The target is the bacterial large ribosomal subunit protein uL22: MQAAAKLRFARISAQKGRLVADQIRGLPVEQALNILSFSNKKGADLMKKLLDSAIANAENNEGADIDELKVASVMVDEGPTMKRIRARAKGRAARILKRTSHFTVIVSDK

The starting design is an 88-residue helical minibinder: PIQEIIDQFFYELDDLKDEAVDIDNDPNQIKSLKILKIKIQRLKEKVEKLIEEEQNQENLLELEVLKDMVEEFEEDVDEWLEEVKEEQ

Folding the sequences together gives this model.
Amino acid sequence: MQAAAKLRFARISAQKGRLVADQIRGLPVEQALNILSFSNKKGADLMKKLLDSAIANAENNEGADIDELKVASVMVDEGPTMKRIRARAKGRAARILKRTSHFTVIVSDK
Amino acid sequence: PIQEIIDQFFYELDDLKDEAVDIDNDPNQIKSLKILKIKIQRLKEKVEKLIEEEQNQENLLELEVLKDMVEEFEEDVDEWLEEVKEEQ
Repeated sequence: MQAAAKLRFARISAQKGRLVADQIRGLPVEQALNILSFSNKKGADLMKKLLDSAIANAENNEGADIDELKVASVMVDEGPTMKRIRARAKGRAARILKRTSHFTVIVSDK
Repeated sequence: PIQEIIDQFFYELDDLKDEAVDIDNDPNQIKSLKILKIKIQRLKEKVEKLIEEEQNQENLLELEVLKDMVEEFEEDVDEWLEEVKEEQ
């Protein structure tokens, strides 16, 4: 069985998001959650919440056993680039571009 | 569907940030920043209302990301407004 969860507009570049994805791809979900919980990489907290959602989908929709679930796939796609208007002291404003990405997590018991 | 509404809120946020860029050269910065802050607060209220009504966890995650972006922008505008007030 497979179950998925998606998160659009994650506040991390696709390049950095793929580093987080690589840490957990292929692992049992319990081990993946542990890695994400202790990771200081940007986006790990969002990926953990997304993995939790995929696990819940597997349990609720398919009756899956968590002990059998693995992270079958983690996909990271580039999202839109957003602006941040940084306020600065004494009459200077700066525009900073912030990249986003879209995460897809698939869990499976195969 | 809700994803189209979320997209519309992202576009609204982007438009408000474009307004903010124009304020840097505005002779009436305090007034313009106060008006902008009201618009940001209205967008935040729209996002918060959807969060209260939404049950799908993936949609809730997207709405929380959007809320964080709006709150970050609100904080940036608040800091900007305080800097301009100290100069006047």

The site on uL22 consists mainly of two stretches of strand and loop, Ala4 to Arg11 and Met82 to Arg95, with a helix contributing Leu46, Lys49, Leu50 and Asn57. It is rich in arginine and lysine, interspersed with nonpolar residues such as Phe9 and Ile85. The binder meets it chiefly through its first and third helices.

All structures and changes in binding described here are computed, not measured. Each variant is compared with the parent sequence, the best design up to that point, and its mutations are carried forward only if it improves on that parent.

## Variant 1: Gln3 and Trp80

The binder with glutamate in place of Gln3 and phenylalanine in place of Trp80 is expected to bind more avidly than the starting design. Glu3 still rests against target Arg8 and adds a backbone hydrogen bond to it. Where Trp80 covered target Ala87 and Ala93, the smaller ring lies against target Gly91, Arg92 and Ala93, and binder Gln29 gains a hydrogen bond to the Gly91 backbone. Neither mutation can be credited alone, and both are kept.

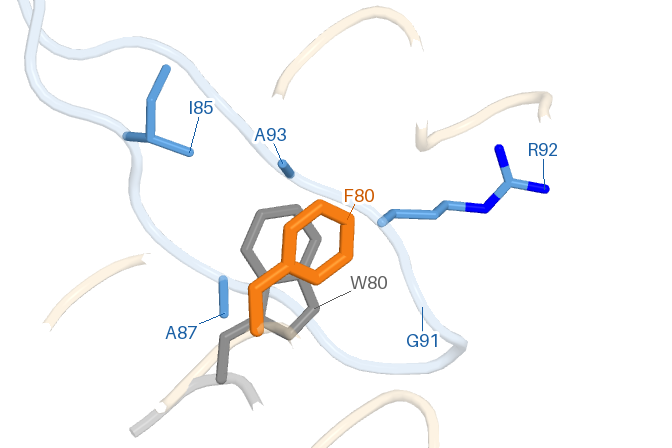
Phenylalanine (orange) in place of Trp80 (gray), with target residues including Ala87, Gly91, Arg92 and Ala93 in blue. Throughout, dashed lines are the polar contacts of just the one model drawn; a bond that most other predictions lack is treated as absent in the text.

## Variant 2: Glu72

Leucine in place of Glu72 gives much weaker computed binding. The glutamate, in the third helix, forms salt bridges with target Arg11 and Arg84, whereas the leucine variant cannot be placed reliably on the target. A nonpolar side chain probably leaves these arginines short of a compensating charge.

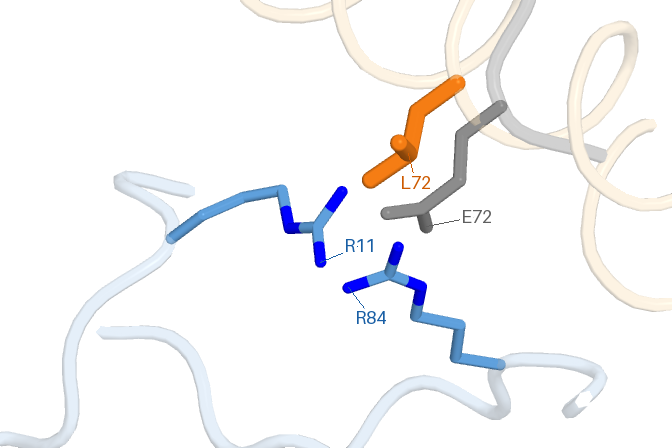
Leucine in place of Glu72, with target Arg11 and Arg84.

## Variant 3: Met69

Histidine in place of Met69 seems, in the prediction, to help binding. Methionine lay against target Arg11 and Met82. Histidine keeps the first contact and exchanges the second for a hydrogen bond to the backbone of target Phe9, suggesting that a polar ring suits this exposed stretch of strand. His69 joins the parent sequence.

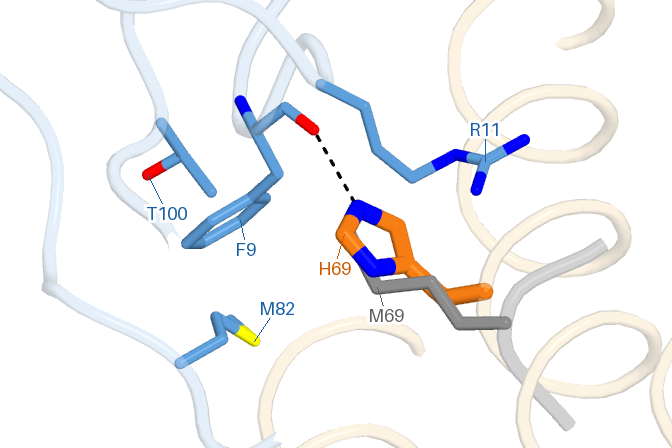
Histidine in place of Met69, with target Phe9, Arg11, Met82 and Thr100.

## Variant 4: Glu72

With aspartate in place of Glu72, the binder is predicted to bind far less avidly than the parent sequence. Aspartate preserves the salt bridge to target Arg11 but loses contact with target Arg84. Since it is one methylene shorter, reach appears to matter here as well as charge.

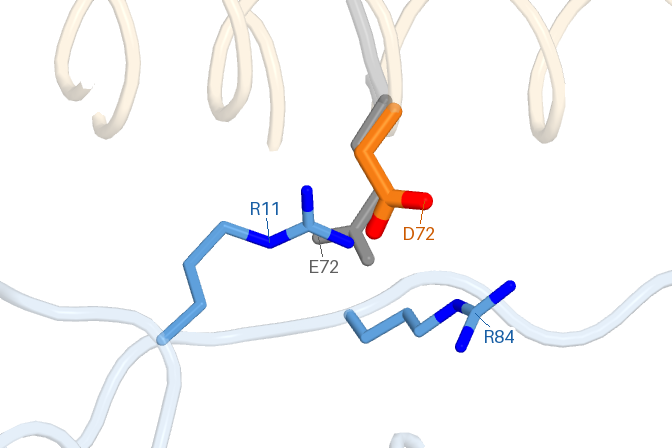
Aspartate in place of Glu72, with target Arg11 and Arg84.

## Variant 5: Asp24

Tighter binding is computed for asparagine in place of Asp24. Both residues touch target Arg92 and hydrogen-bond to the backbone of target Ala93, so local contacts do not explain the gain. Elsewhere, binder Asp18 acquires a salt bridge to target Arg95, which may contribute. Asn24 is retained.

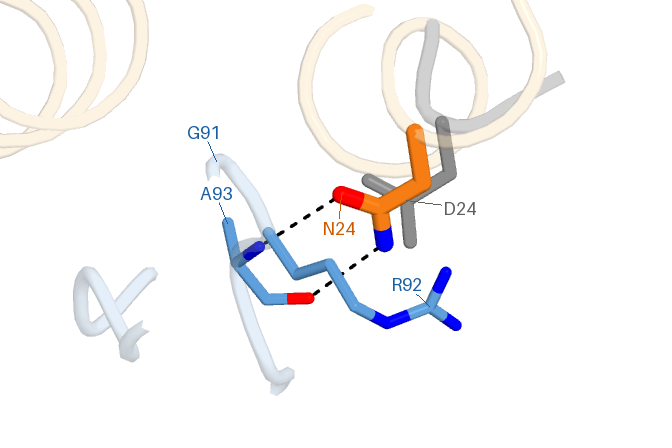
Asparagine in place of Asp24, with target Gly91, Arg92 and Ala93.

## Variant 6: Phe10, Asp14 and Glu62

Tyrosine in place of Phe10, serine in place of Asp14 and lysine in place of Glu62 appear to harm predicted binding severely. No dependable complex emerges. In the parent, Phe10 contacts target Phe9 and Met82, while Asp14 and Glu62 pair with target Lys83 and Arg8, respectively. Reversing the charge beside that arginine is a plausible cause, though it is not tested alone.

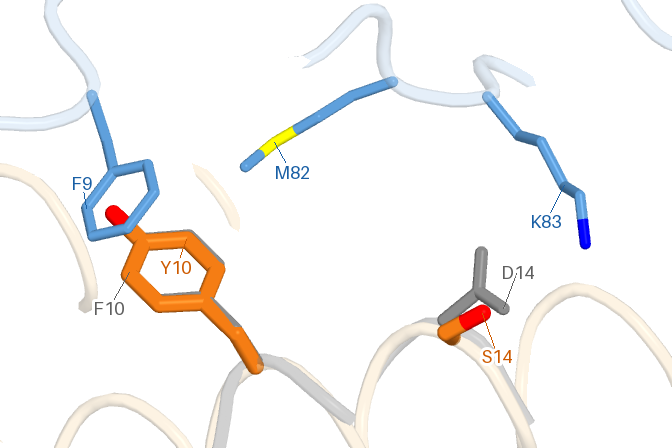
Tyrosine in place of Phe10 and serine in place of Asp14, overlaid on the parent's pose beside target Phe9, Met82 and Lys83.

## Variant 7: Asp68

The binder with glycine in place of Asp68 is expected to bind far less avidly. Its position on the target becomes uncertain, which the aspartate's marginal contact with target Arg11 does not explain. Glycine may loosen the third helix, or the negative charge may matter at a distance near so basic a surface.

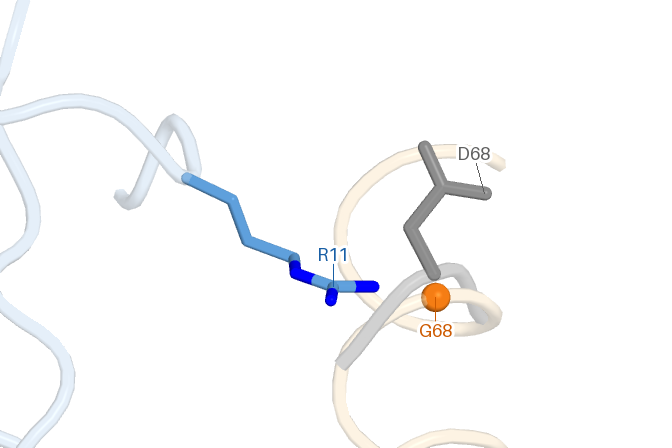
Glycine in place of Asp68, with target Arg11.

## Variant 8: Glu58, Leu61 and Glu79

Valine in place of Glu58, tyrosine in place of Leu61 and methionine in place of Glu79 yield much weaker computed binding. The modelled arrangement is unreliable. In the parent, Glu58 hydrogen-bonds to target Asn57 and the Lys6 backbone, Leu61 fits among target Leu7, Lys49 and Leu50, and Glu79 only grazes target Ala87. Lost hydrogen bonds or crowding by tyrosine could be responsible.

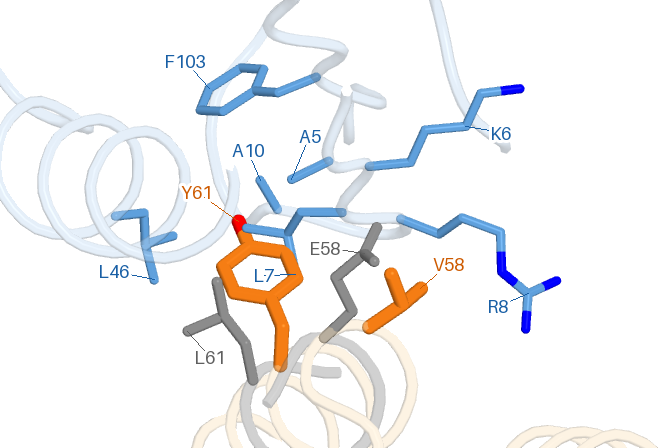
Valine in place of Glu58 and tyrosine in place of Leu61, overlaid on the parent's pose near target Ala5, Lys6, Leu7 and Leu46.

## Variant 9: Glu58 and Phe73

Glutamine in place of Glu58, with leucine in place of Phe73, seems to hurt modelled binding. Gln58 holds the backbone of target Lys6 but loses the hydrogen bond to target Asn57. Leu73 scarcely reaches target Ile85, against which the phenyl ring lay. Either loss could account for the decline.

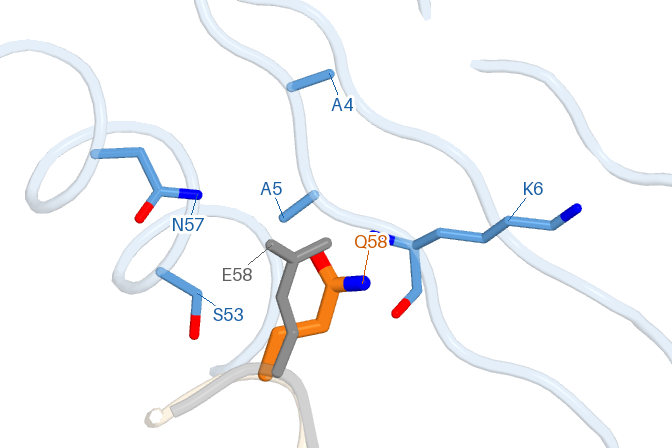
Glutamine in place of Glu58, with target Ala5, Lys6 and Asn57.

## Variant 10: Asp18

With proline in place of Asp18, the binder is predicted to bind less avidly than the parent sequence. Salt bridges to target Lys83 and Arg95 give way to simple packing against that lysine. Proline also lacks an amide hydrogen and may distort the first helix.

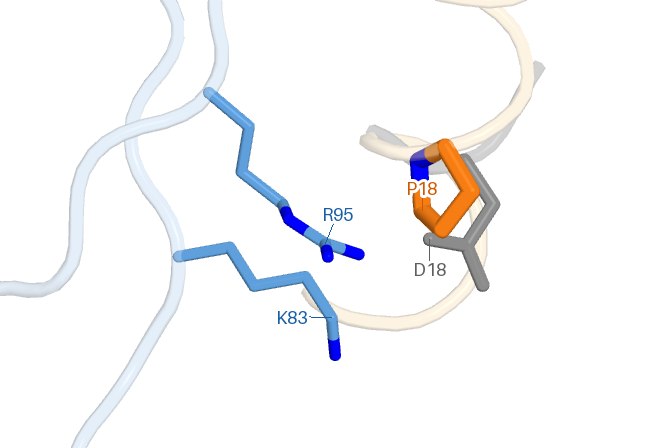
Proline in place of Asp18, with target Lys83 and Arg95.

## Variant 11: Glu3, Glu62 and Glu72

For alanine in place of Glu3, tyrosine in place of Glu62 and proline in place of Glu72, computed binding is far weaker. The variant finds no convincing placement. It removes two acids that meet target Arg8 and a third that bridges target Arg11 and Arg84, so lost charge complementarity is a likely cause, perhaps compounded by proline within a helix.

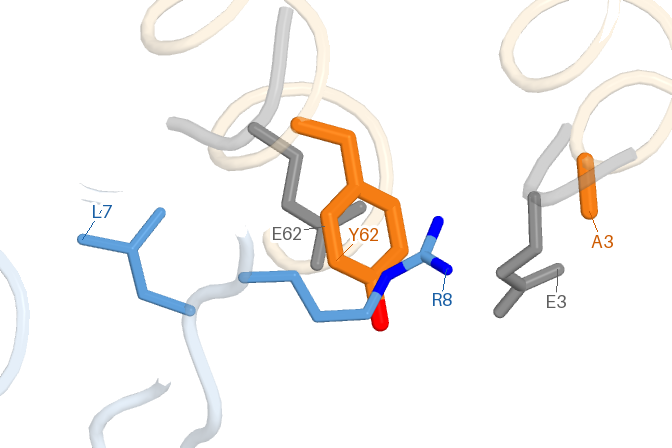
Tyrosine in place of Glu62 and alanine in place of Glu3, overlaid on the parent's pose beside target Leu7 and Arg8.

## Variant 12: Phe73

Isoleucine in place of Phe73 appears to impair predicted binding. It still contacts target Ile85, but binder Asp14 and Val21 lose their packing against target Lys83 and Arg95, respectively. As the earlier leucine variant also hints, a broad aromatic ring may fill this space better than an aliphatic chain.

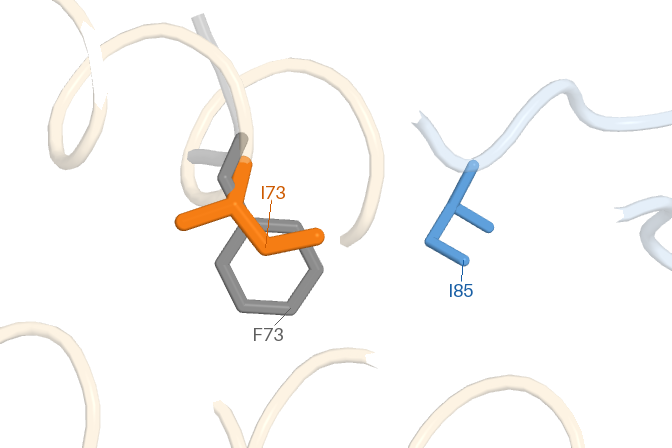
Isoleucine in place of Phe73, with target Ile85.

## Variant 13: Val84

The binder with alanine in place of Val84 is expected to bind about as avidly as the parent sequence. The valine's contact with target Gly91 nearly vanishes, implying that this packing near the end of the third helix contributes little. The parent keeps valine.

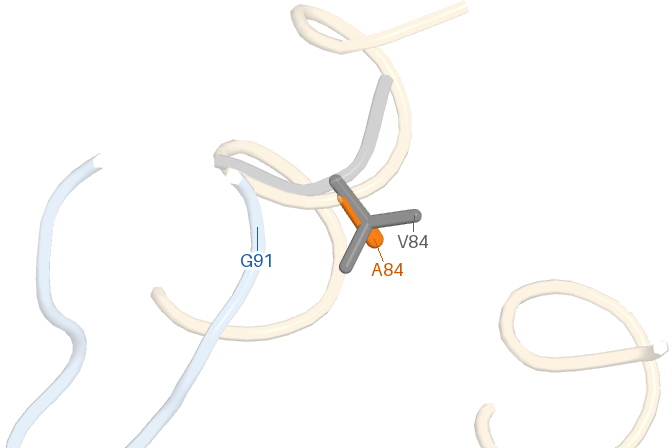
Alanine in place of Val84, with target Gly91.

## Variant 14: Phe10 and Gln55

Leucine in place of Phe10 and lysine in place of Gln55 leave computed binding essentially unaltered. Leu10 maintains contact with target Phe9 but not Met82, so a smaller hydrophobic residue may suffice. Binder position 55, in a loop, has no consistent target contact with either side chain. Neither mutation is adopted.

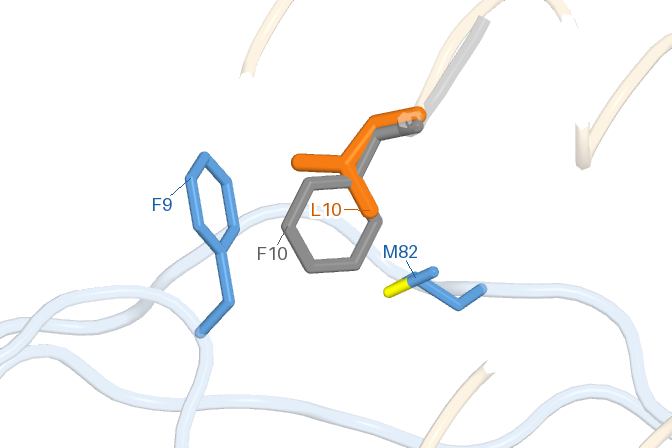
Leucine in place of Phe10, with target Phe9 and Met82.

## Variant 15: Glu3, Glu62 and Asp76

Methionine in place of Glu3, leucine in place of Glu62 and serine in place of Asp76 seem highly damaging to predicted binding. No trustworthy pose results. Leucine cannot reproduce the salt bridge and hydrogen bond from Glu62 to target Arg8, nor serine the salt bridge from Asp76 to target Arg84. The removal of three acids probably matters, but their shares cannot be separated.

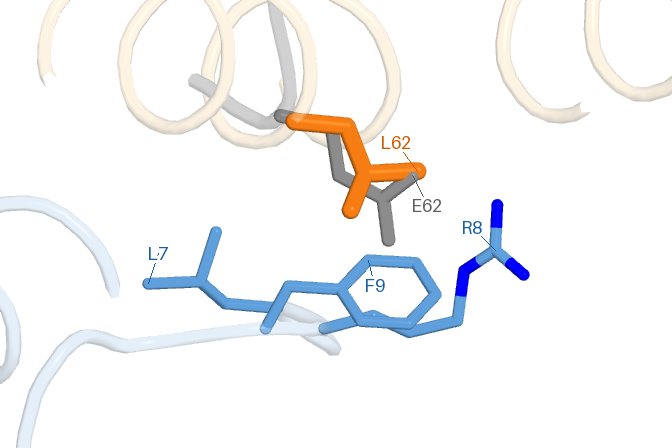
Leucine in place of Glu62, overlaid on the parent's pose beside target Leu7, Arg8 and Phe9.

## Variant 16: Phe10, Asp14 and Asp68

With glutamine in place of Phe10, proline in place of Asp14 and tyrosine in place of Asp68, the binder is predicted to bind far less avidly. The complex is too uncertain to reveal new contacts. Possible causes include a polar group facing target Phe9, a kink in the first helix beside target Lys83, and the loss of an acid near target Arg11.

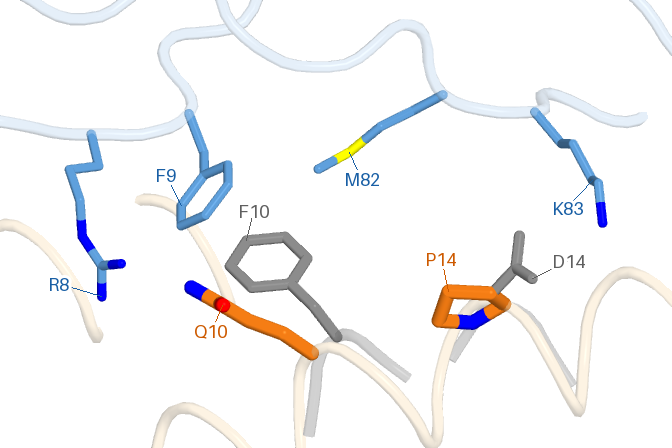
Glutamine in place of Phe10 and proline in place of Asp14, overlaid on the parent's pose near target Phe9, Met82 and Lys83.

## Variant 17: Lys17, Val21 and Glu83

Alanine in place of Lys17, isoleucine in place of Val21 and valine in place of Glu83 give tighter computed binding. Ala17 gives up a hydrogen bond to the backbone of target Lys83 but removes a like charge beside it. Ile21 extends the valine's contact with target Arg95 to Ile85 and Ala94. Val83 settles against target Ala87 and Gly91, whereas the glutamate met target Arg88, Ala89 and the Lys90 backbone.

Added nonpolar packing and reduced repulsion may outweigh the lost polar contacts, which include the salt bridge from binder Asp76 to target Arg84. All three mutations pass into the parent sequence, their individual effects unresolved.

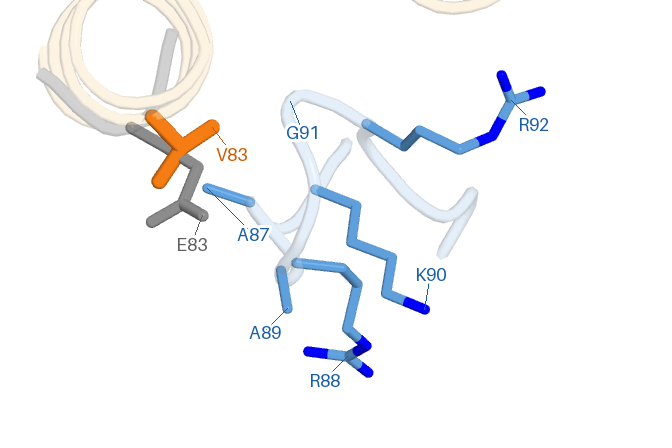
Valine in place of Glu83, with target residues Ala87 to Arg92.

## Variant 18: Phe10, Glu62 and Val65

Methionine in place of Phe10, with tyrosine in place of both Glu62 and Val65, seems to hurt modelled binding greatly. Met10 preserves the contacts with target Phe9 and Met82, and Tyr65 adds packing and hydrogen bonds at target Arg11. Tyr62, however, lies against target Lys6 and Leu7 and abandons every interaction the glutamate made with target Arg8. That loss may dominate, although the bulk of Tyr65 could also be unfavorable.

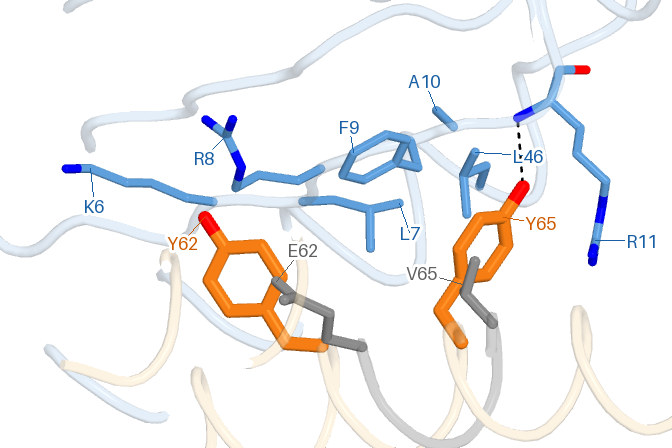
Tyrosine in place of both Val65 and Glu62, with target Lys6 to Arg11 and Leu46.

## Variant 19: Asp14

The binder with glutamine in place of Asp14 is expected to bind about as avidly as the parent sequence. Glutamine loses the salt bridge to target Lys83 but still packs against it and hydrogen-bonds to its backbone, while also reaching target Met82. Charge therefore appears dispensable here when those contacts survive. The parent keeps aspartate.

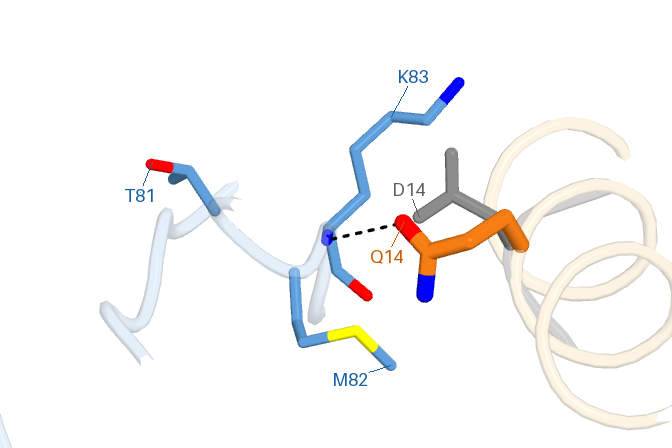
Glutamine in place of Asp14, with target Thr81, Met82 and Lys83.

## The resulting design and the preferences of uL22

The best design overall has this sequence: PIEEIIDQFFYELDDLADEAIDINNDPNQIKSLKILKIKIQRLKEKVEKLIEEEQNQENLLELEVLKDHVEEFEEDVDEFLEVVKEEQ

It carries Glu3, Ala17, Ile21, Asn24, His69, Phe80 and Val83. Its interface is modelled with confidence, and its predicted binding is far better than that of the starting design.

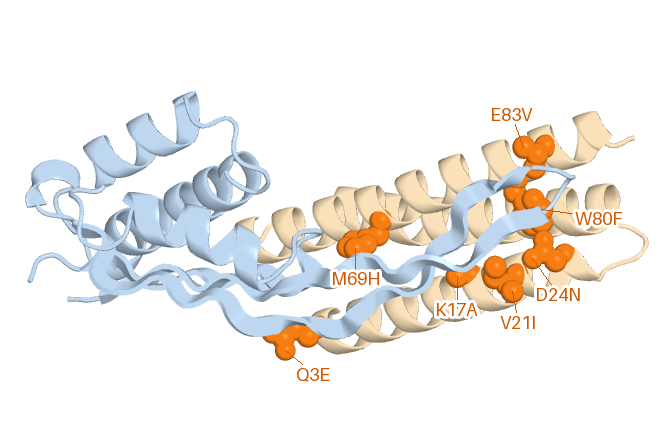
The final complex, with the target in pale blue, the binder in pale orange and side chains that differ from the start as orange spheres.

The predictions favor a binder that sets acids at particular points along this basic surface. The clearest case is Glu72, paired with target Arg11 in the final complex, where neither leucine nor aspartate substitutes. Asp18 pairs with target Lys83 and Arg95, and Glu62 with target Arg8. Every variant lacking Glu62 fares much worse, although each also carries other mutations. Asp68 is worth preserving despite its slight contact.

Among these charges, the models favor nonpolar packing: Phe73, Phe80 and Ile21 around target Ile85, Leu61 and Val65 against target Leu7, and phenylalanine or leucine at position 10 against target Phe9. Polar residues that engage the target's backbone also do well, notably His69 at target Phe9 and Asn24 at target Ala93. Binder positions 14 and 84 tolerate glutamine and alanine, respectively. The predictions argue against removing or shortening the key acids, exchanging Phe73 for an aliphatic residue, and introducing proline or glycine into the contacting helices.